# Side-chain swaps in a minibinder against a bacterial HTH hxlR-type domain-containing protein

Target sequence: MDITDSAFCPRYHRAVEVIGKRWTGAILRAMLLDVTRFADLRSVVPGLSDRMLTERLKELQDEGIVERIVHAETPVRIEYRLTEKGHELHDAVYALSRWADRWIPLEIST

Starting minibinder: SDDDKEKIKKYAKQAAELAEEFAKDGDIFLAKIAAKVATSLAKSAKSGKLSSRPADAFFMLKDEKQRKRESQ

Predicted structure:
Amino acid sequence: MDITDSAFCPRYHRAVEVIGKRWTGAILRAMLLDVTRFADLRSVVPGLSDRMLTERLKELQDEGIVERIVHAETPVRIEYRLTEKGHELHDAVYALSRWADRWIPLEIST
Amino acid sequence: SDDDKEKIKKYAKQAAELAEEFAKDGDIFLAKIAAKVATSLAKSAKSGKLSSRPADAFFMLKDEKQRKRESQ
């Protein structure tokens, strides 16, 4: 066994590169809490632009983490939902959130 | 059923209270999400059908609030 293989985890590294992009963690946390509409996702994440949200959702769709569901209604209703692969991130996101609550200070004045 | 509608109404009210509590804590992200969950549960209360996703989100938000109290 190569000692460098045991020290470096390429699958873990890639997972962190995917979920660690700017805004992605907040988007995933919102979706785990059943936020599924584009406008709602934008509204709950401060500073998130329409362009950035579109790009992140496309990336998550490409990874099989998110699916875009079109409901043929009047008007058309579009949802972005976590797939089974996406829902399996629950424990990782929750653990990171707990770690952040313990170690990252929150600025209340804003 | 009437019992289900009353249970769902209780959850909707509790989610709205969580939204206010998160807002007082300065957690605007969770406050907005809790408010949306409260709206979804209120809609479910009218039909008497509890959707699993808003209910799951509600219990996750309660757990988040409890955890924050314990770490404070």

All structures and binding effects were computed, not measured, and each verdict reflects how a structure prediction model rated the interface.

## D25E + L30R + K36S

This step was inferior to the starting design by the score, and gave no reliable pose. Binder Lys36 had packed against target Asp40 and Val44 and formed a salt bridge with Asp40, which a short serine could not replicate. Binder Leu30 had only grazed the target and Asp25 had no stable contact, but no single swap could be blamed.

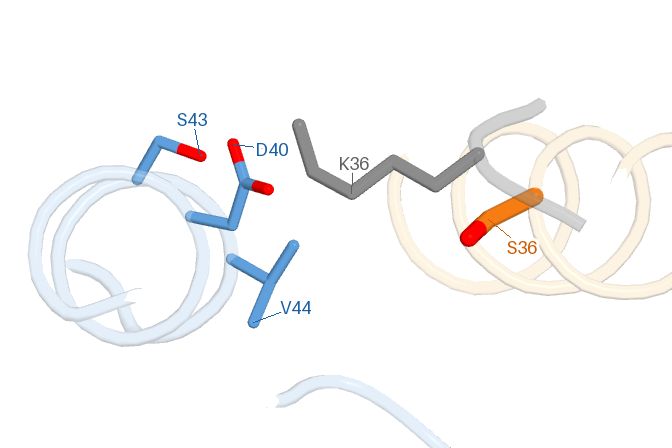
K36S beside target Asp40, Ser43 and Val44, with the old side chain gray, the new one orange and target residues blue. Here and below, any dashes link polar atoms that lie close in one sampled model; the text follows the consensus of the predictions, so the two can differ.

## F29D + P54N

The variant was expected to be a weaker binder, and its placement was uncertain. Phe29, on the binder's second helix, had rested against target Arg29, Ala30 and Val44, a largely nonpolar patch probably ill suited to aspartate. Binder Pro54 had merely brushed target Asp34.

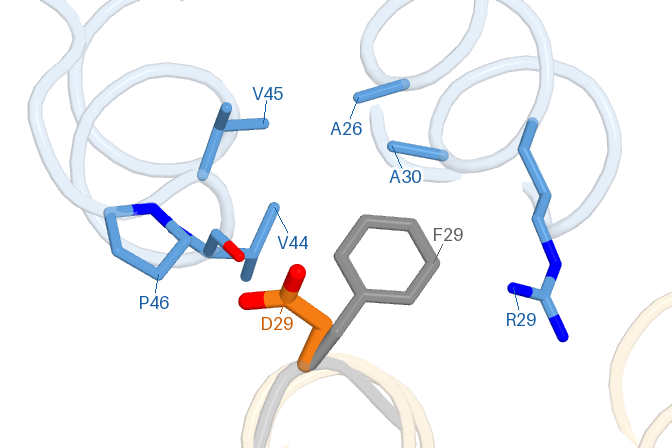
F29D overlaid on the earlier pose, near target Ala26, Arg29, Ala30, Val44, Val45 and Pro46.

## K32E + I33K + R53Q

These swaps were inferior by the score, leaving no trustworthy complex. Binder Ile33 had nestled among target Ala30, Leu33, Val35 and Val44, where burying lysine would probably be costly. Also replaced were binder Lys32, hydrogen-bonded to the target's Ser43 backbone, and binder Arg53, which lay against target Asp34 and Arg81.

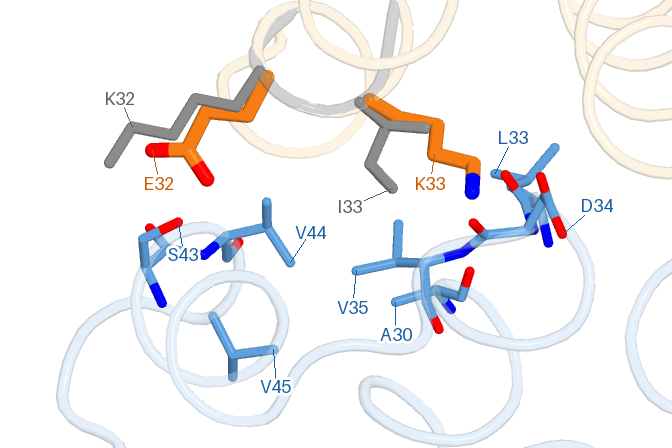
I33K and K32E overlaid on the earlier pose, near target Ala30, Leu33, Val35, Ser43 and Val44.

## F29V + D63I + R67E

A weaker binder was expected, and the model could not place it confidently. Valine offered less packing surface than binder Phe29, while glutamate put a negative charge where binder Arg67 had paired with target Asp101. Either could have mattered. Binder Asp63 had scarcely reached target Tyr94.

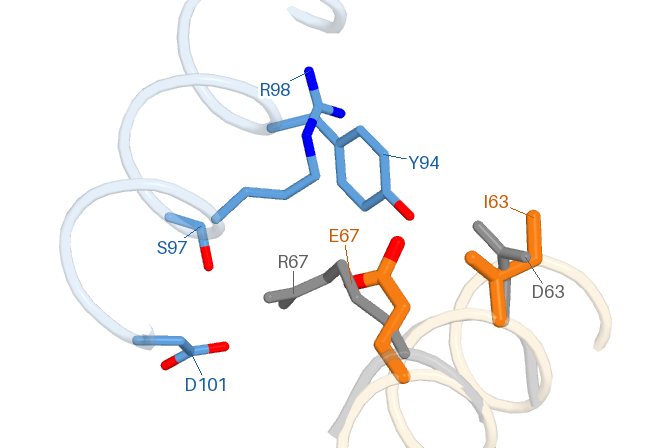
R67E and D63I overlaid on the earlier pose, near target Tyr94, Ser97, Arg98 and Asp101.

## K68E

Alone, this swap was inferior by the score and left the pose unresolved. Lys68, on the binder's third helix, had formed a salt bridge with target Asp101, so the charge reversal probably turned attraction into repulsion.

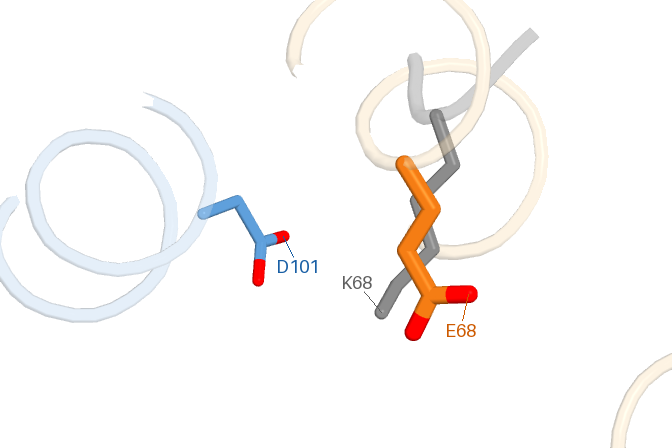
K68E overlaid on the earlier pose, near target Asp101.

## K32M + E64L + R67E

This variant was also expected to bind more weakly, with no dependable pose. It removed the charges behind the salt bridges from binder Glu64 to target Arg29 and from binder Arg67 to target Asp101. Methionine also lacked the amine that binder Lys32 had offered the target's Ser43 backbone.

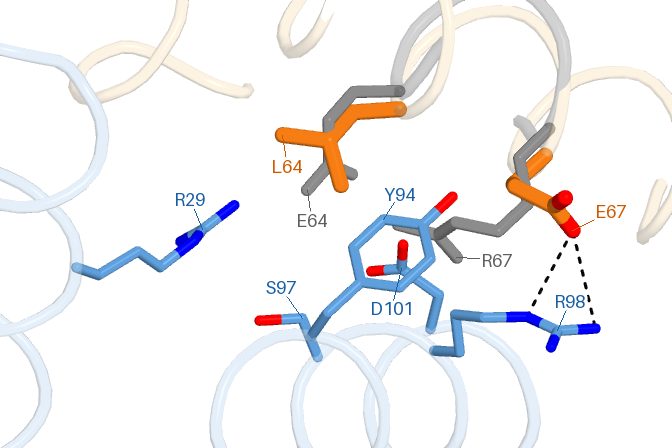
R67E and E64L near target Arg29, Tyr94, Ser97, Arg98 and Asp101.

## L50K + P54K + D56N

The score rated this step inferior, and no convincing pose emerged. The old contacts did not explain why: binder Leu50, in a loop, and Asp56 had no lasting target contact, and Pro54 only skimmed target Asp34.

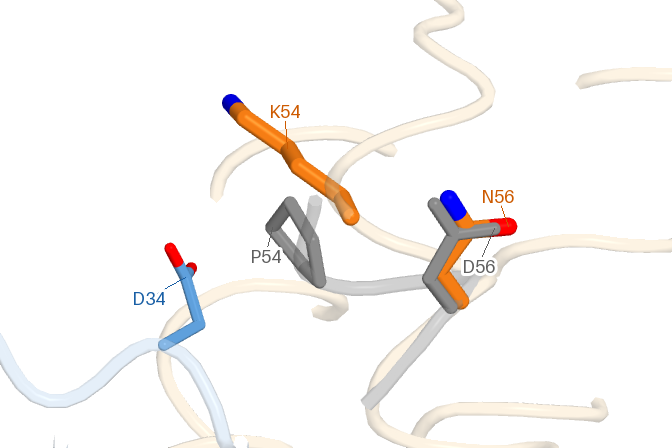
P54K and D56N overlaid on the earlier pose, near target Asp34.

## L30E

This single swap was expected to weaken binding, and the pose became uncertain. Binder Leu30 had only lightly touched target Arg29 and Leu33. Since arginine here had also accompanied a loss, the position may prefer a nonpolar side chain to either charge.

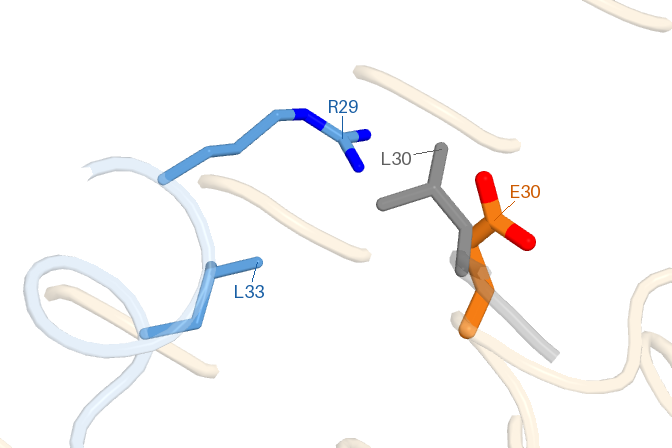
L30E near target Arg29 and Leu33.

## K5R + P54K

The pair was far superior by the score and replaced the starting design as the current lead. Contacts did not account for the gain. Binder Arg5, like the lysine before it, had no persistent target contact; Lys54 still only grazed target Asp34; and binder Arg53 stopped packing against Asp34. Lysine might have complemented that acidic residue, but P54K had also appeared in an inferior variant and was never tested alone.

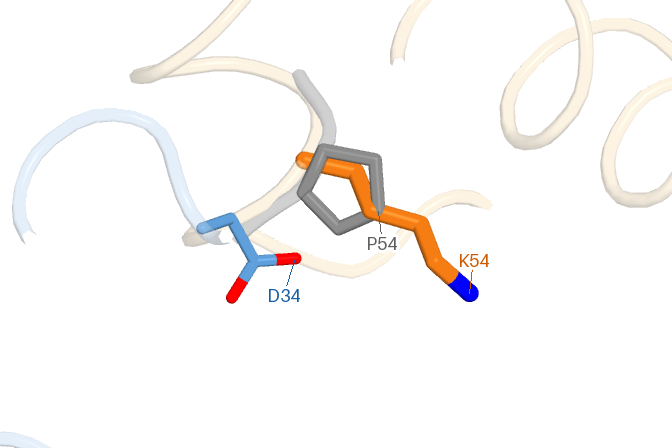
P54K near target Asp34.

## R67F + K68R + S71L

Expected to be a stronger binder, this variant became the current lead. Binder Phe67 gave up arginine's salt bridge to target Asp101 and its unfavorable proximity to target Arg29, and packed against Arg98 and Asp101. Binder Arg68 kept its position's bridge to Asp101 and added packing, although it lay near the like-charged Arg29. Binder Leu71 reached target Asp101 and Arg102, where serine had made no steady contact. Together, the swaps plausibly improved coverage of these charged residues' carbon segments.

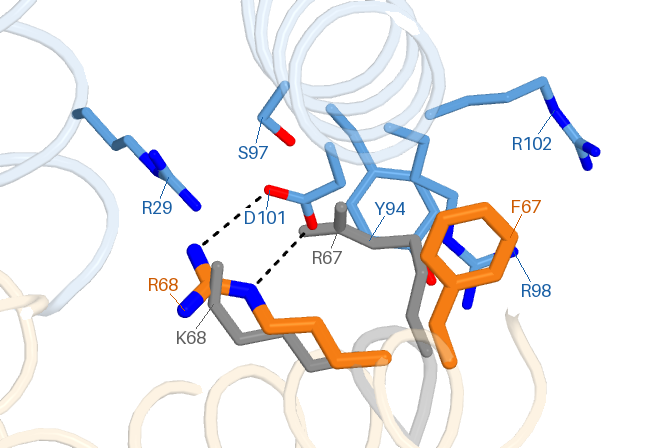
R67F and K68R near target Arg29, Tyr94, Ser97, Arg98, Asp101 and Arg102.

## K32H + R53Y + R68Y

This step was far inferior to the current lead by the score and yielded no credible pose. It replaced three positively charged binder residues: Lys32, hydrogen-bonded to the target's Ser43 backbone; Arg53, by then hydrogen-bonded to target His87; and Arg68, paired with target Asp101. The rings probably could not reproduce those interactions.

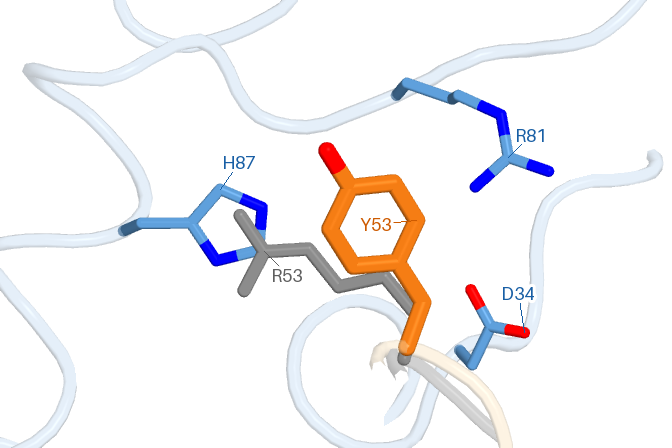
R53Y overlaid on the earlier pose, near target Asp34, Arg81 and His87.

## K36I

The swap was expected to give a stronger binder and was carried into the current lead. Binder Lys36 had formed a salt bridge with target Asp40, hydrogen-bonded to Ser43 and packed against Asp40 and Val44. Isoleucine kept only the packing on Asp40, so the contacts alone did not explain the gain. A compact nonpolar group may have suited this site better than flexible lysine, and the salt bridge appeared dispensable.

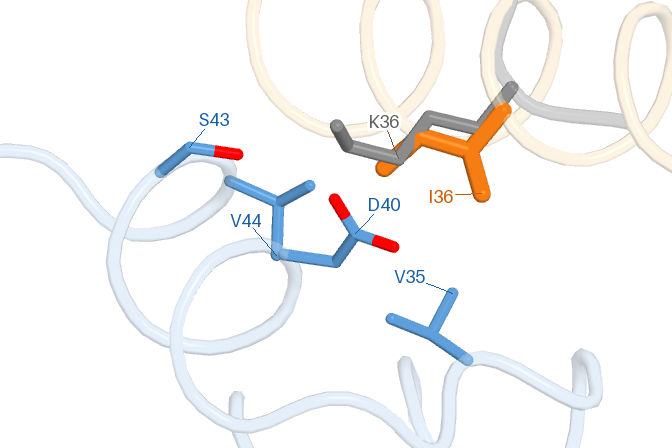
K36I near target Val35, Asp40, Ser43 and Val44.

## F29L + R53K

By the score, this pair was inferior. Binder Phe29 had spanned target Ala26, Arg29, Ala30, Val44 and Val45, whereas leucine reached only Ala26 and Val44. Binder Lys53 kept the hydrogen bond to target His87 but packed against Asp34 instead, and target Val35 exchanged binder Ile33 for Ile36 as its partner. Losing the ring's coverage was a plausible cause, though not an isolated one.

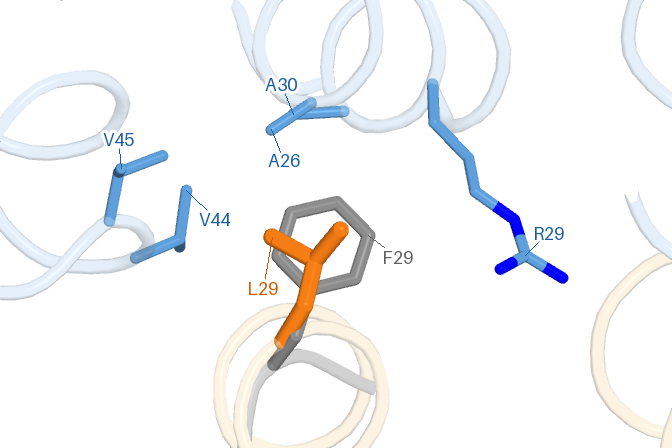
F29L near target Ala26, Arg29, Ala30, Val44 and Val45.

## E64R

This swap was about level with the current lead by the score and was not kept. Binder Glu64 had paired with target Arg29 while lying near the like-charged Asp101. Arginine reversed that arrangement and packed against target Ser97, so the charge effects probably offset each other. Elsewhere, binder Asp63 gained a hydrogen bond to target Tyr94, and binder Leu30 lost its packing on Arg29.

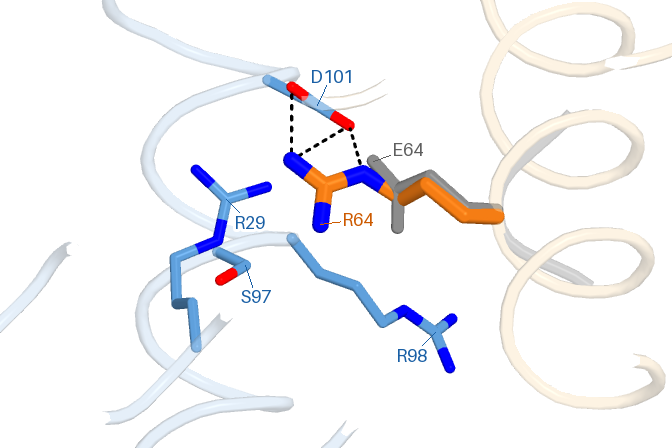
E64R near target Arg29, Ser97, Arg98 and Asp101.

## M60E + E64R + R69K

Expected binding was essentially unchanged, and the current lead stayed. Binder Glu60 preserved methionine's packing on target Leu33 and His90, reached Tyr94 and hydrogen-bonded to His90. Binder Arg64 again traded salt-bridge partners, also hydrogen-bonding to target Ser97, while position 69 stayed clear of the target. Binder Asp63 again bonded to target Tyr94, but Phe29 lost target Val45. The added polar contacts may only have repaid the cost of shedding water.

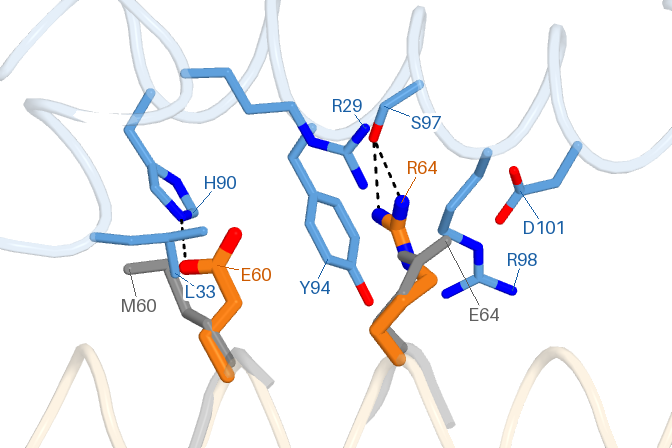
E64R and M60E near target Arg29, Leu33, His90, Tyr94, Ser97, Arg98 and Asp101.

## D25Y + L61W + D63E

A much weaker binder was expected, and no pose could be trusted. Binder Leu61 had packed against target Leu33, where tryptophan may have been too bulky. Binder Asp63 had shared a backbone hydrogen bond with target Arg98, and Asp25 had just brushed target Leu106; their replacements could also have contributed.

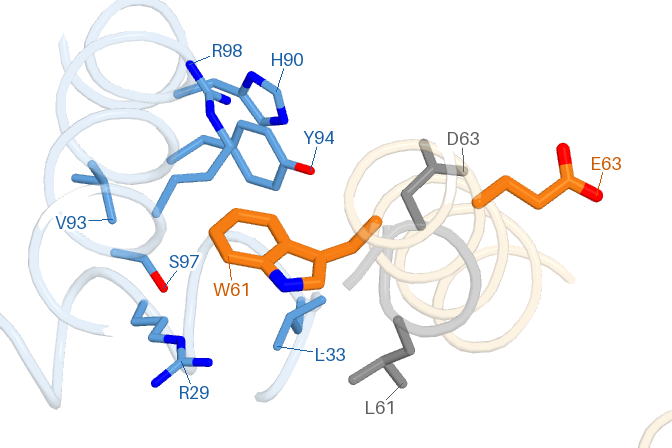
L61W and D63E near target Arg29, Leu33, His90, Val93, Tyr94, Ser97 and Arg98.

## What the predictions favored

The best design carried K5R, K36I, P54K, R67F, K68R and S71L. It was far superior to the start by the score, with a confidently predicted interface.

Final sequence: SDDDREKIKKYAKQAAELAEEFAKDGDIFLAKIAAIVATSLAKSAKSGKLSSRKADAFFMLKDEKQFRRELQ

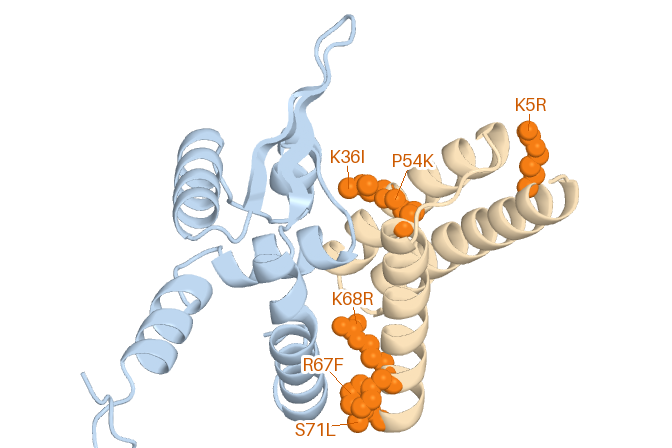
The whole final complex, with the target pale blue, the binder pale orange and side chains differing from the start as orange spheres.

The predictions favored a nonpolar core against target Ala30, Leu33 and Val44, formed by an aromatic ring at binder position 29 and aliphatic residues at 33, 57 and 61. Leucine at 30 and isoleucine at 36 suited its margins. Binder Lys32 and Arg53 supplied hydrogen bonds to target Ser43 and His87. Around target Asp101, the preferred combination was a positive charge at binder position 68 with hydrophobic residues at 67 and 71. Binder position 64 tolerated either charge, and 60 accepted glutamate alongside other swaps.

The clearest things to avoid, each tested alone, were glutamates at binder positions 30 and 68. Combined swaps also cautioned, less firmly, against shrinking Phe29, charging position 33, placing an acid at 67, enlarging Leu61, or putting rings at 32, 53 and 68.